User: The target is a putative AraC-type regulatory protein from Enterobacteriaceae.

Target sequence: MISDKSVEKLLGKLSREIAQRTPCTGDFPTAVEGLELFRRNEPASPVSCLVPPSIVLVADGAKIMWVGGEPYEYNAEKFLITSLDLPASSEVLQASATRPCVGVAYKLDQRVLDGINCTGKPAARQKTRRGNGCRDRYSY

Starting binder: MDLEELLDLLDAIDDVMDEMAKSSRGVEFIPSKNREASDRLFERFYEEFERARRRLRRRLRRERRRRRR

This is the structural model for those sequences.
């Protein structure tokens, strides 16, 4: 079974561009609202987090999202779509200083989600506080 | 990162996602494996992402005009 060589080239280019723009382990916002780059330089045990509705693409490396005890691995062969605010635990499975885990996360607008909710309105976002500036706990 | 670099990044992301979406193993949907819902959501994301790219291109063209006299 042979992998598509063009996908490998595209992922290689993307991972290099992300790495150039992510100087250290962390999350890096861009001028596109909802779009962030991330870098992890070493493996990490699961850390509790709240995952917003989003699409997450790992260009190199691997991560695991634990939701209700169920593992969801995402890596260069599989990106992740989440449709709800999810209490979860995020784990960095494959990363090193010379080959970091890098990727992008794009937070989905609530309007994109409204037509797909299987049980009616999504969970209420009662009085979300704006501008209090503590976003370092989101994990992708 | 300037607008040109960001557009190049968005184009690179788009190229990867387009190729990965052709594979049945390229997308994982949480909380369920409902394939139809996953495909529909992915299509909506592509539309939003493409709109963002078009807006950025328009901004870049405006900035280039202001800089040229």
């Amino acid at each position: 079974m042979i992998s598509d060589k063009s996908v490998e080239k595209l992922l290689g280019k993307l991972s290099r561009e992300i790495a150039q723009r992510t100087p250290c382990t962390g999350d890096f916002p861009t001028a596109v609202e909802g779009l962030e780059l991330f870098r992890r330089n070493e493996p990490a045990s699961p850390v509790s987090c709240l995952v917003p509705p989003s699409i997450v693409l790992v260009a190199d490396g691997a991560k695991i999202m634990w939701v209700g005890g169920e593992p969801y691995e995402y890596n260069a062969e599989k990106f992740l779509i989440t449709s709800l605010d999810l209490p979860a635990s995020s784990e960095v499975l494959q990363a090193s200083a010379t080959r970091p885990c890098v990727g992008v996360a794009y937070k989905l607008d609530q309007r994109v989600l409204d037509g797909i909710n299987c049980t009616g309105k999504p969970a209420a976002r009662q009085k979300t506080r704006r501008g209090n500036g503590c976003r370092d706990r989101y994990s992708y | 990162m300037d607008l040109e670099e960001l557009l190049d990044l968005l184009d690179a992301i788009d190229d990867v996602m387009d190729e990965m979406a052709k594979s049945s193993r390229g997308v994982e949907f949480i909380p369920s494996k409902n394939r139809e819902a996953s495909d529909r959501l992915f299509e909506r994301f592509y539309e939003e992402f493409e709109r963002a790219r078009r807006r950025l291109r328009r901004r870049l063209r405006r900035e280039r005009r202001r800089r040229r006299r």

Advisor: All structures and binding effects here are computed predictions, not measurements.

User: Does binding survive Leu10Asp/Ile13Val in the binder intact?

Advisor: No, predicted binding weakens sharply. In the binder's first helix, Leu10 loses its hold on target Val32, and the shorter Val13 only grazes target Leu14 and Val104. Both changes plausibly leave a greasy surface poorly covered, though their effects can't be separated.

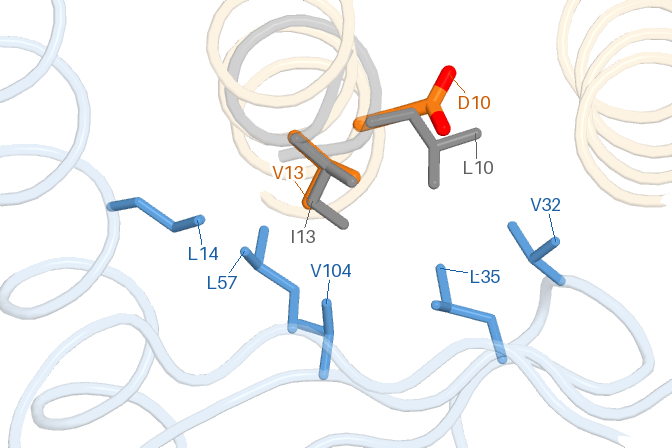
Leu10Asp/Ile13Val near target Leu14, Val32 and Val104, with old side chains gray, new ones orange and target residues blue. These views use one predicted model apiece and draw its polar contacts as dashes; only those that persist from model to model count as bonds in the text.

User: Does Glu5Gln make the binder bind better?

Advisor: No, predicted binding stays about the same. Either side chain only brushes target Arg21, so the charge seems to matter little.

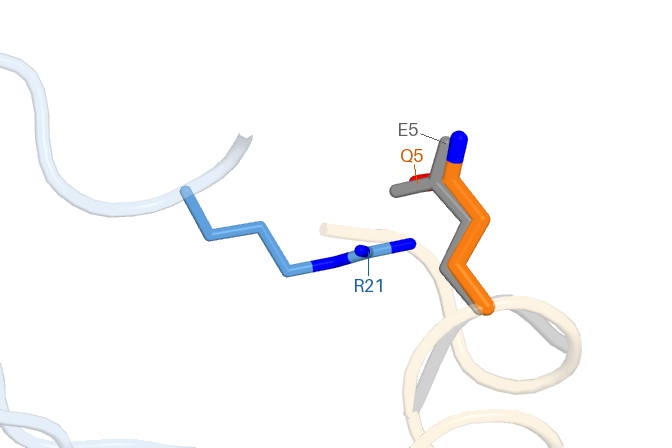
Glu5Gln beside target Arg21.

User: I only have budget for improvements. Does Arg44Lys qualify?

Advisor: It doesn't; computed binding is flat. This second-helix position keeps its positive charge and its contact with target Val112, adding Ile116 without evident benefit.

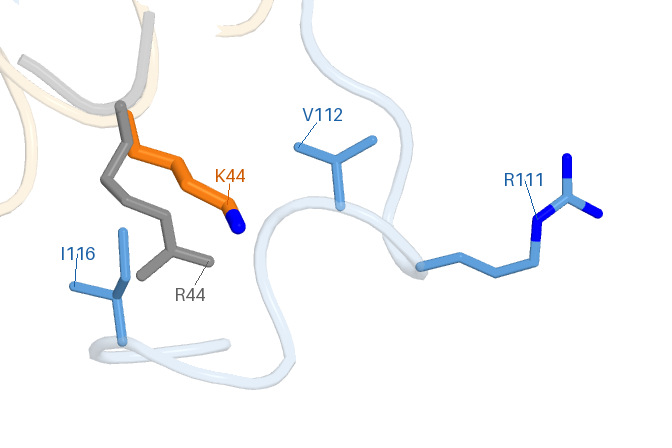
Arg44Lys near target Val112 and Ile116.

User: Would Leu6Phe be worth keeping?

Advisor: Not especially; predicted binding barely changes. The ring rests on the same target loop as leucine, Thr30, Ala31 and Val32, which apparently accepts either hydrophobe.

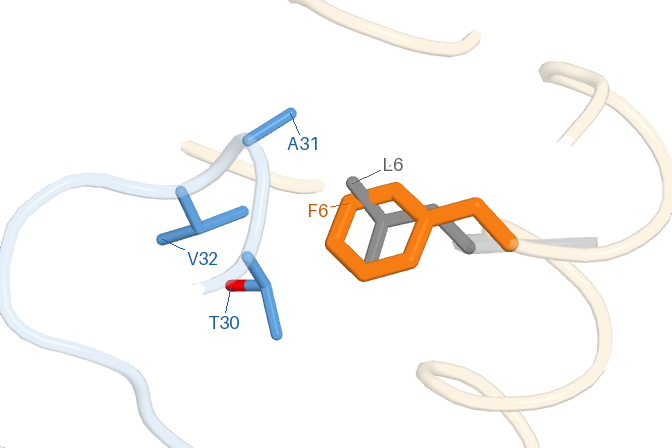
Leu6Phe against target Thr30, Ala31 and Val32.

User: Does binding hold up with Ile30Tyr?

Advisor: Yes, it is predicted to stay about level. On the binder's strand, tyrosine keeps target Val67, Tyr72 and Leu86 and the backbone hydrogen bond to Ile81. It gives up Leu80, Thr82 and the bond to Ser83 at little apparent cost.

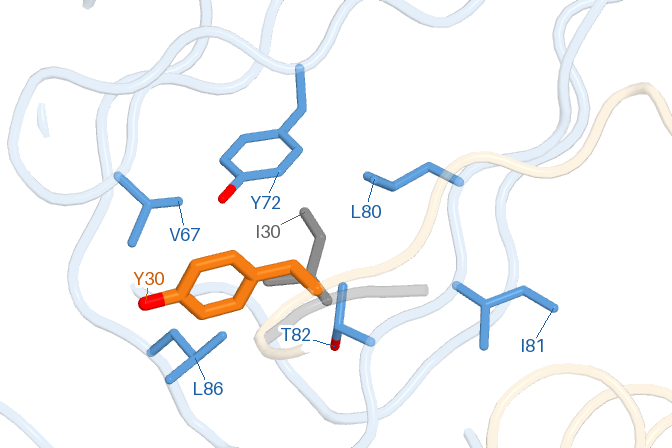
Ile30Tyr among target Val67, Tyr72, Leu80 and Leu86.

User: Does Leu9Ile/Leu10Asn improve binding?

Advisor: No, the binder is predicted to bind worse. Position 9 shifts from target Leu37 to Glu17, Ile18 and Arg21, while Asn10 hardly reaches target Val32 and Leu35. Both designs with a polar residue at 10 decline, suggesting it needs a hydrophobe, though neither isolates it.

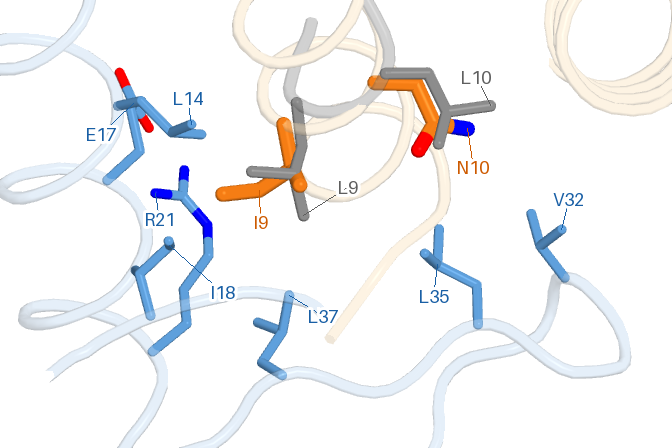
Leu9Ile/Leu10Asn near target Glu17, Ile18, Arg21, Val32 and Leu37.

User: Does Ala12Leu qualify as an improvement?

Advisor: It qualifies; predicted binding goes up. Alanine scarcely reaches the target's helix, whereas leucine settles against its Lys13 and Leu14, probably burying more nonpolar surface. Binder Phe45 also gains target Pro53, Ser54 and Ile81, though a few contacts elsewhere go. This design becomes the current lead.

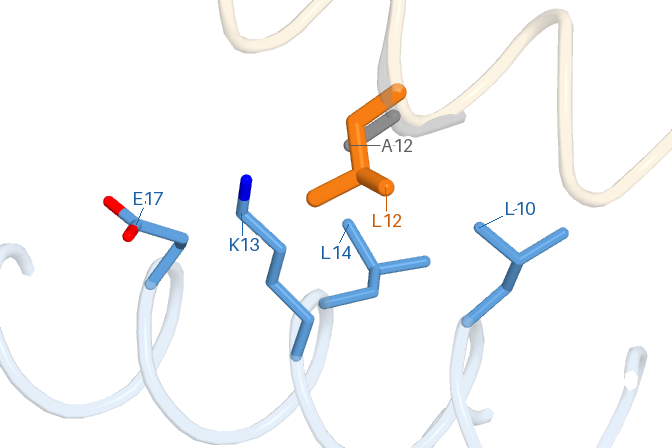
Ala12Leu beside target Lys13 and Leu14.

User: If Glu28Val were added, would it be worth keeping?

Advisor: Not especially; computed binding hardly moves. Valine loses the salt bridge to target Lys78 but keeps the packing and the backbone hydrogen bonds to target Phe79 and Ile81. Strand pairing seems to matter more than charge here.

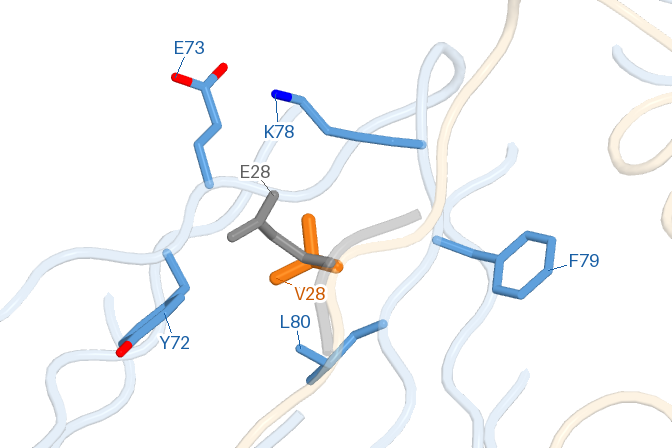
Glu28Val near target Tyr72, Lys78, Phe79 and Leu80.

User: Does binding survive Leu6Tyr/Gly26Trp?

Advisor: It weakens in the prediction. Tyr6 trades contact with target Val32 for a hydrogen bond to the Ala31 backbone. In the binder's loop, Trp26 lies against target Phe79 and Ile81 but loses glycine's backbone bonds to Glu77 and Phe79. Either trade could be responsible.

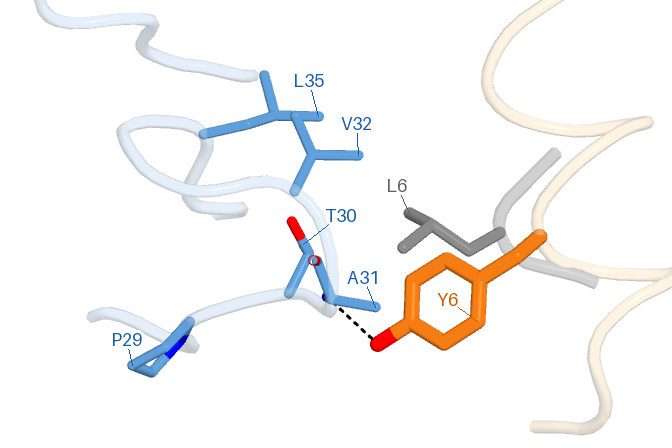
Leu6Tyr beside target Thr30, Ala31 and Val32.

User: Does Leu12Ala/Arg25Tyr make it bind better?

Advisor: No, predicted binding drops. Returning to alanine undoes the packing on target Lys13 and Leu14. Tyr25 also loses arginine's salt bridge to target Glu77 and hydrogen bond to the Ala76 backbone. The reversal probably contributes, leaving tyrosine's share unclear.

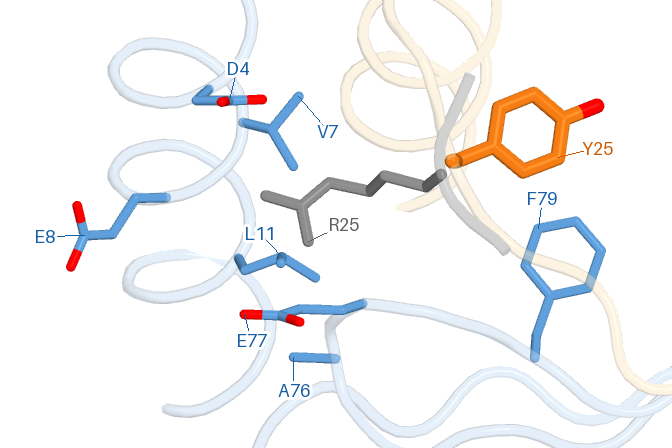
Arg25Tyr near target Val7, Ala76 and Glu77.

User: Does Lys33Met/Glu47Arg earn a place in my budget?

Advisor: It does; computed binding rises. Neither original residue touches the target steadily. Afterward, Met33 in a binder loop just brushes target Ser83, and Arg47 in the second helix still has no stable partner, so contacts don't explain the gain. Both join Leu12 in the current lead.

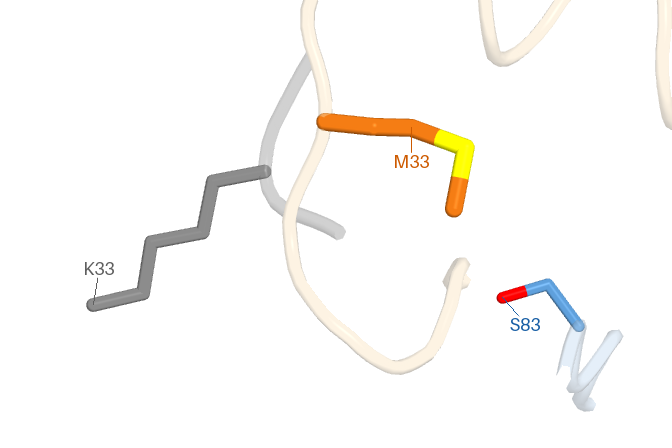
Lys33Met near target Ser83.

User: Would Leu41Arg be worth adopting?

Advisor: No, predicted binding declines steeply. Leucine in the second helix sits against target Ile81 and Ser83, while arginine loses Ile81 and only skims Ser83. A long, charged side chain likely suits this hydrophobic spot poorly.

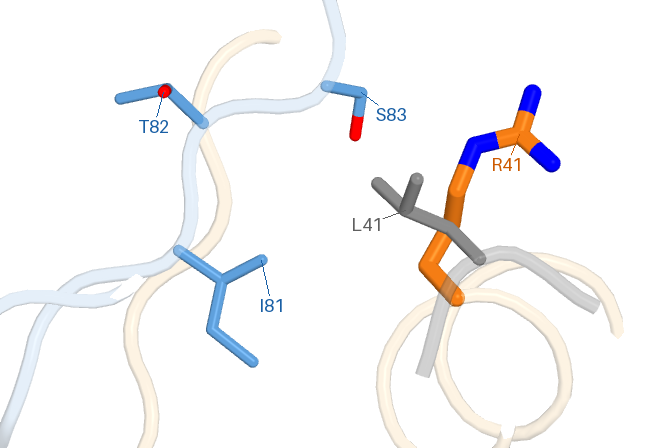
Leu41Arg beside target Ile81 and Ser83.

User: Does binding come through Met20Trp/Gly26Phe intact?

Advisor: Yes, it is predicted to be about unchanged. Trp20 keeps methionine's target partners, Glu77, Lys78 and Phe79, and adds Val7, Leu11 and Ala76, though binder Val16 and Met17 lose contacts. Phe26 retains the backbone bond to target Phe79 and adds one to Glu77, so a ring at 26 need not break the pairing.

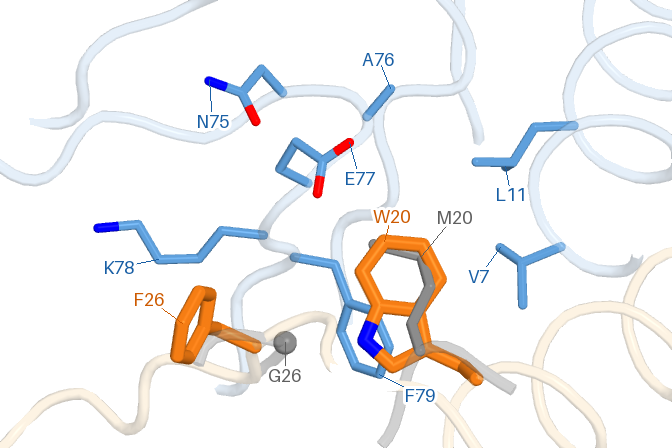
Met20Trp/Gly26Phe near target Val7, Leu11, Glu77, Lys78 and Phe79.

User: Is binding any better with Phe29Pro/Ala52Asp?

Advisor: No, it is predicted to be worse. Pro29 loses most of phenylalanine's contact with target Ile81, and proline generally disrupts strands. Asp52 gains a hydrogen bond to target Tyr106 but presses a charge against nonpolar Val32, which alanine only grazes. Either could cause the loss.

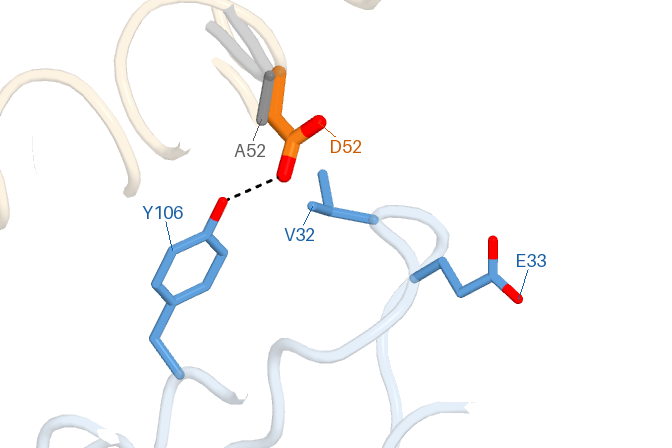
Ala52Asp near target Val32 and Tyr106.

User: Does Met20Leu make the cut?

Advisor: It doesn't; predicted binding is flat. Leucine keeps target Glu77 and Phe79 and swaps Lys78 for Val7, apparently an even exchange.

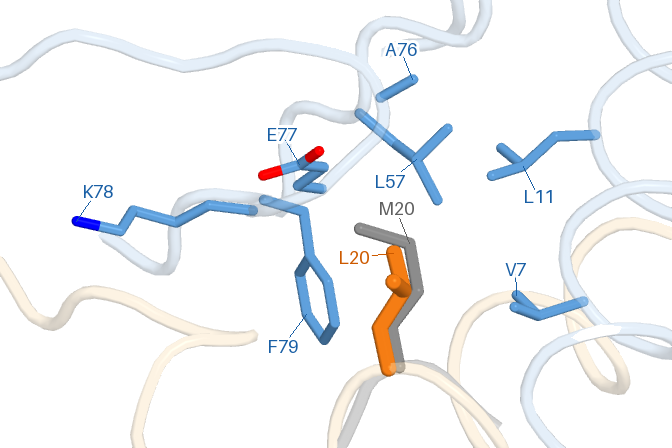
Met20Leu among target Val7, Glu77, Lys78 and Phe79.

User: Would Val16Ile/Met20Leu be worth keeping?

Advisor: Not especially; modelled binding barely changes. Leu20 behaves as before, and Ile16 adds target Leu57 to valine's Leu10, Leu11 and Leu14. Valine may already fill this patch adequately.

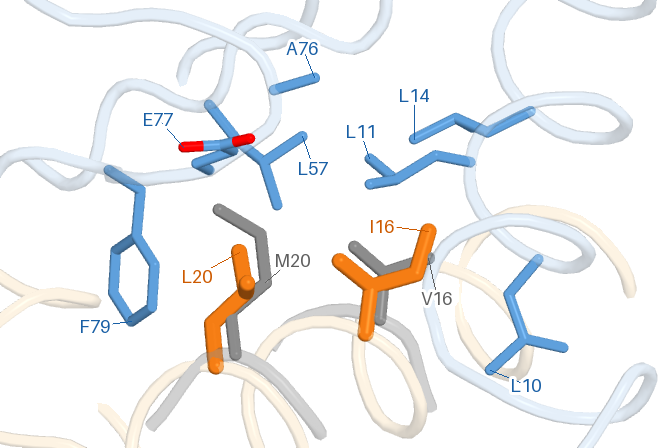
Val16Ile/Met20Leu near target Leu10, Leu11, Leu14, Leu57 and Phe79.

User: Does binding survive Glu48Leu intact?

Advisor: No, it is predicted to weaken. Both residues touch target Leu108, but the hydrogen bond from the binder's backbone at 48 to target Tyr106 disappears. Leucine has the same backbone, so it may shift how the helix sits.

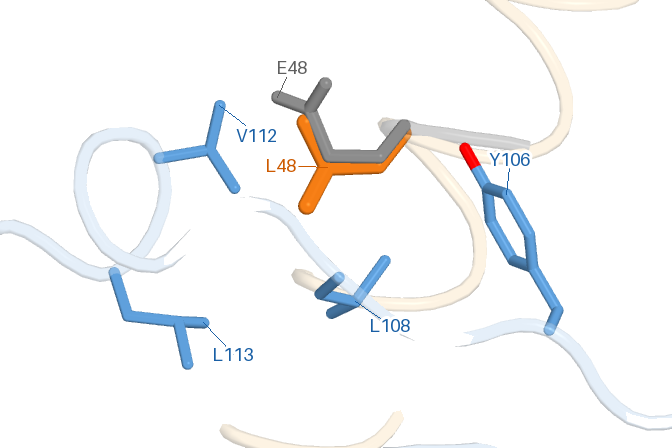
Glu48Leu near target Tyr106 and Leu108.

User: Which design is best overall?

Advisor: The one carrying Ala12Leu/Lys33Met/Glu47Arg. It is predicted to bind far better than the starting binder, with a confidently modelled interface.

Final binder: MDLEELLDLLDLIDDVMDEMAKSSRGVEFIPSMNREASDRLFERFYREFERARRRLRRRLRRERRRRRR

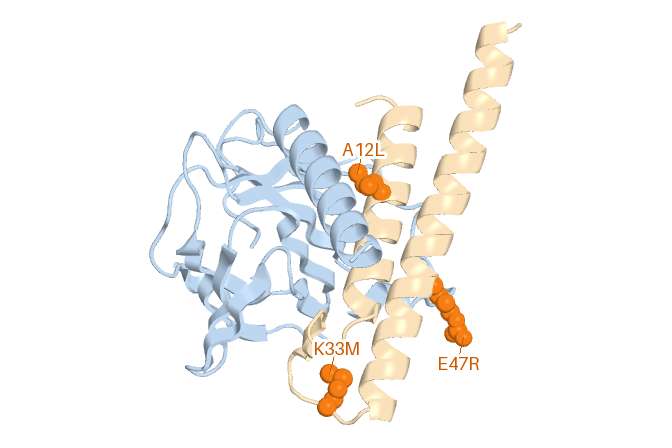
The final complex, with the target pale blue, the binder pale orange and side chains that differ from the start as orange spheres.

User: What does this target want from a binder?

Advisor: The predictions favor two helices with hydrophobic faces and a strand that pairs with the target's. On the first helix, binder Leu12, Ile13 and Val16 cover target Leu14 and its neighbors, with leucine preferred over alanine at 12, and Leu9 and Leu10 reach target Leu37 and Leu35. On the second, binder Leu41 and Phe45 cover target Ile81, and Glu48 is preferred over leucine beside target Tyr106. Binder positions 26, 28 and 30 supply backbone hydrogen bonds to target Phe79, Ile81 and Ser83. Met33 and Arg47 are favored as a pair, for unclear reasons.

Positions 6, 16, 20 and 30 accept certain bulkier hydrophobes without predicted gain, and the negative charges at 5 and 28 look dispensable. Above all, the predictions argue against arginine at 41. Less certainly, since these come only in pairs, they disfavor polar residues at 10, a shorter side chain at 13, tryptophan at 26 and proline at 29.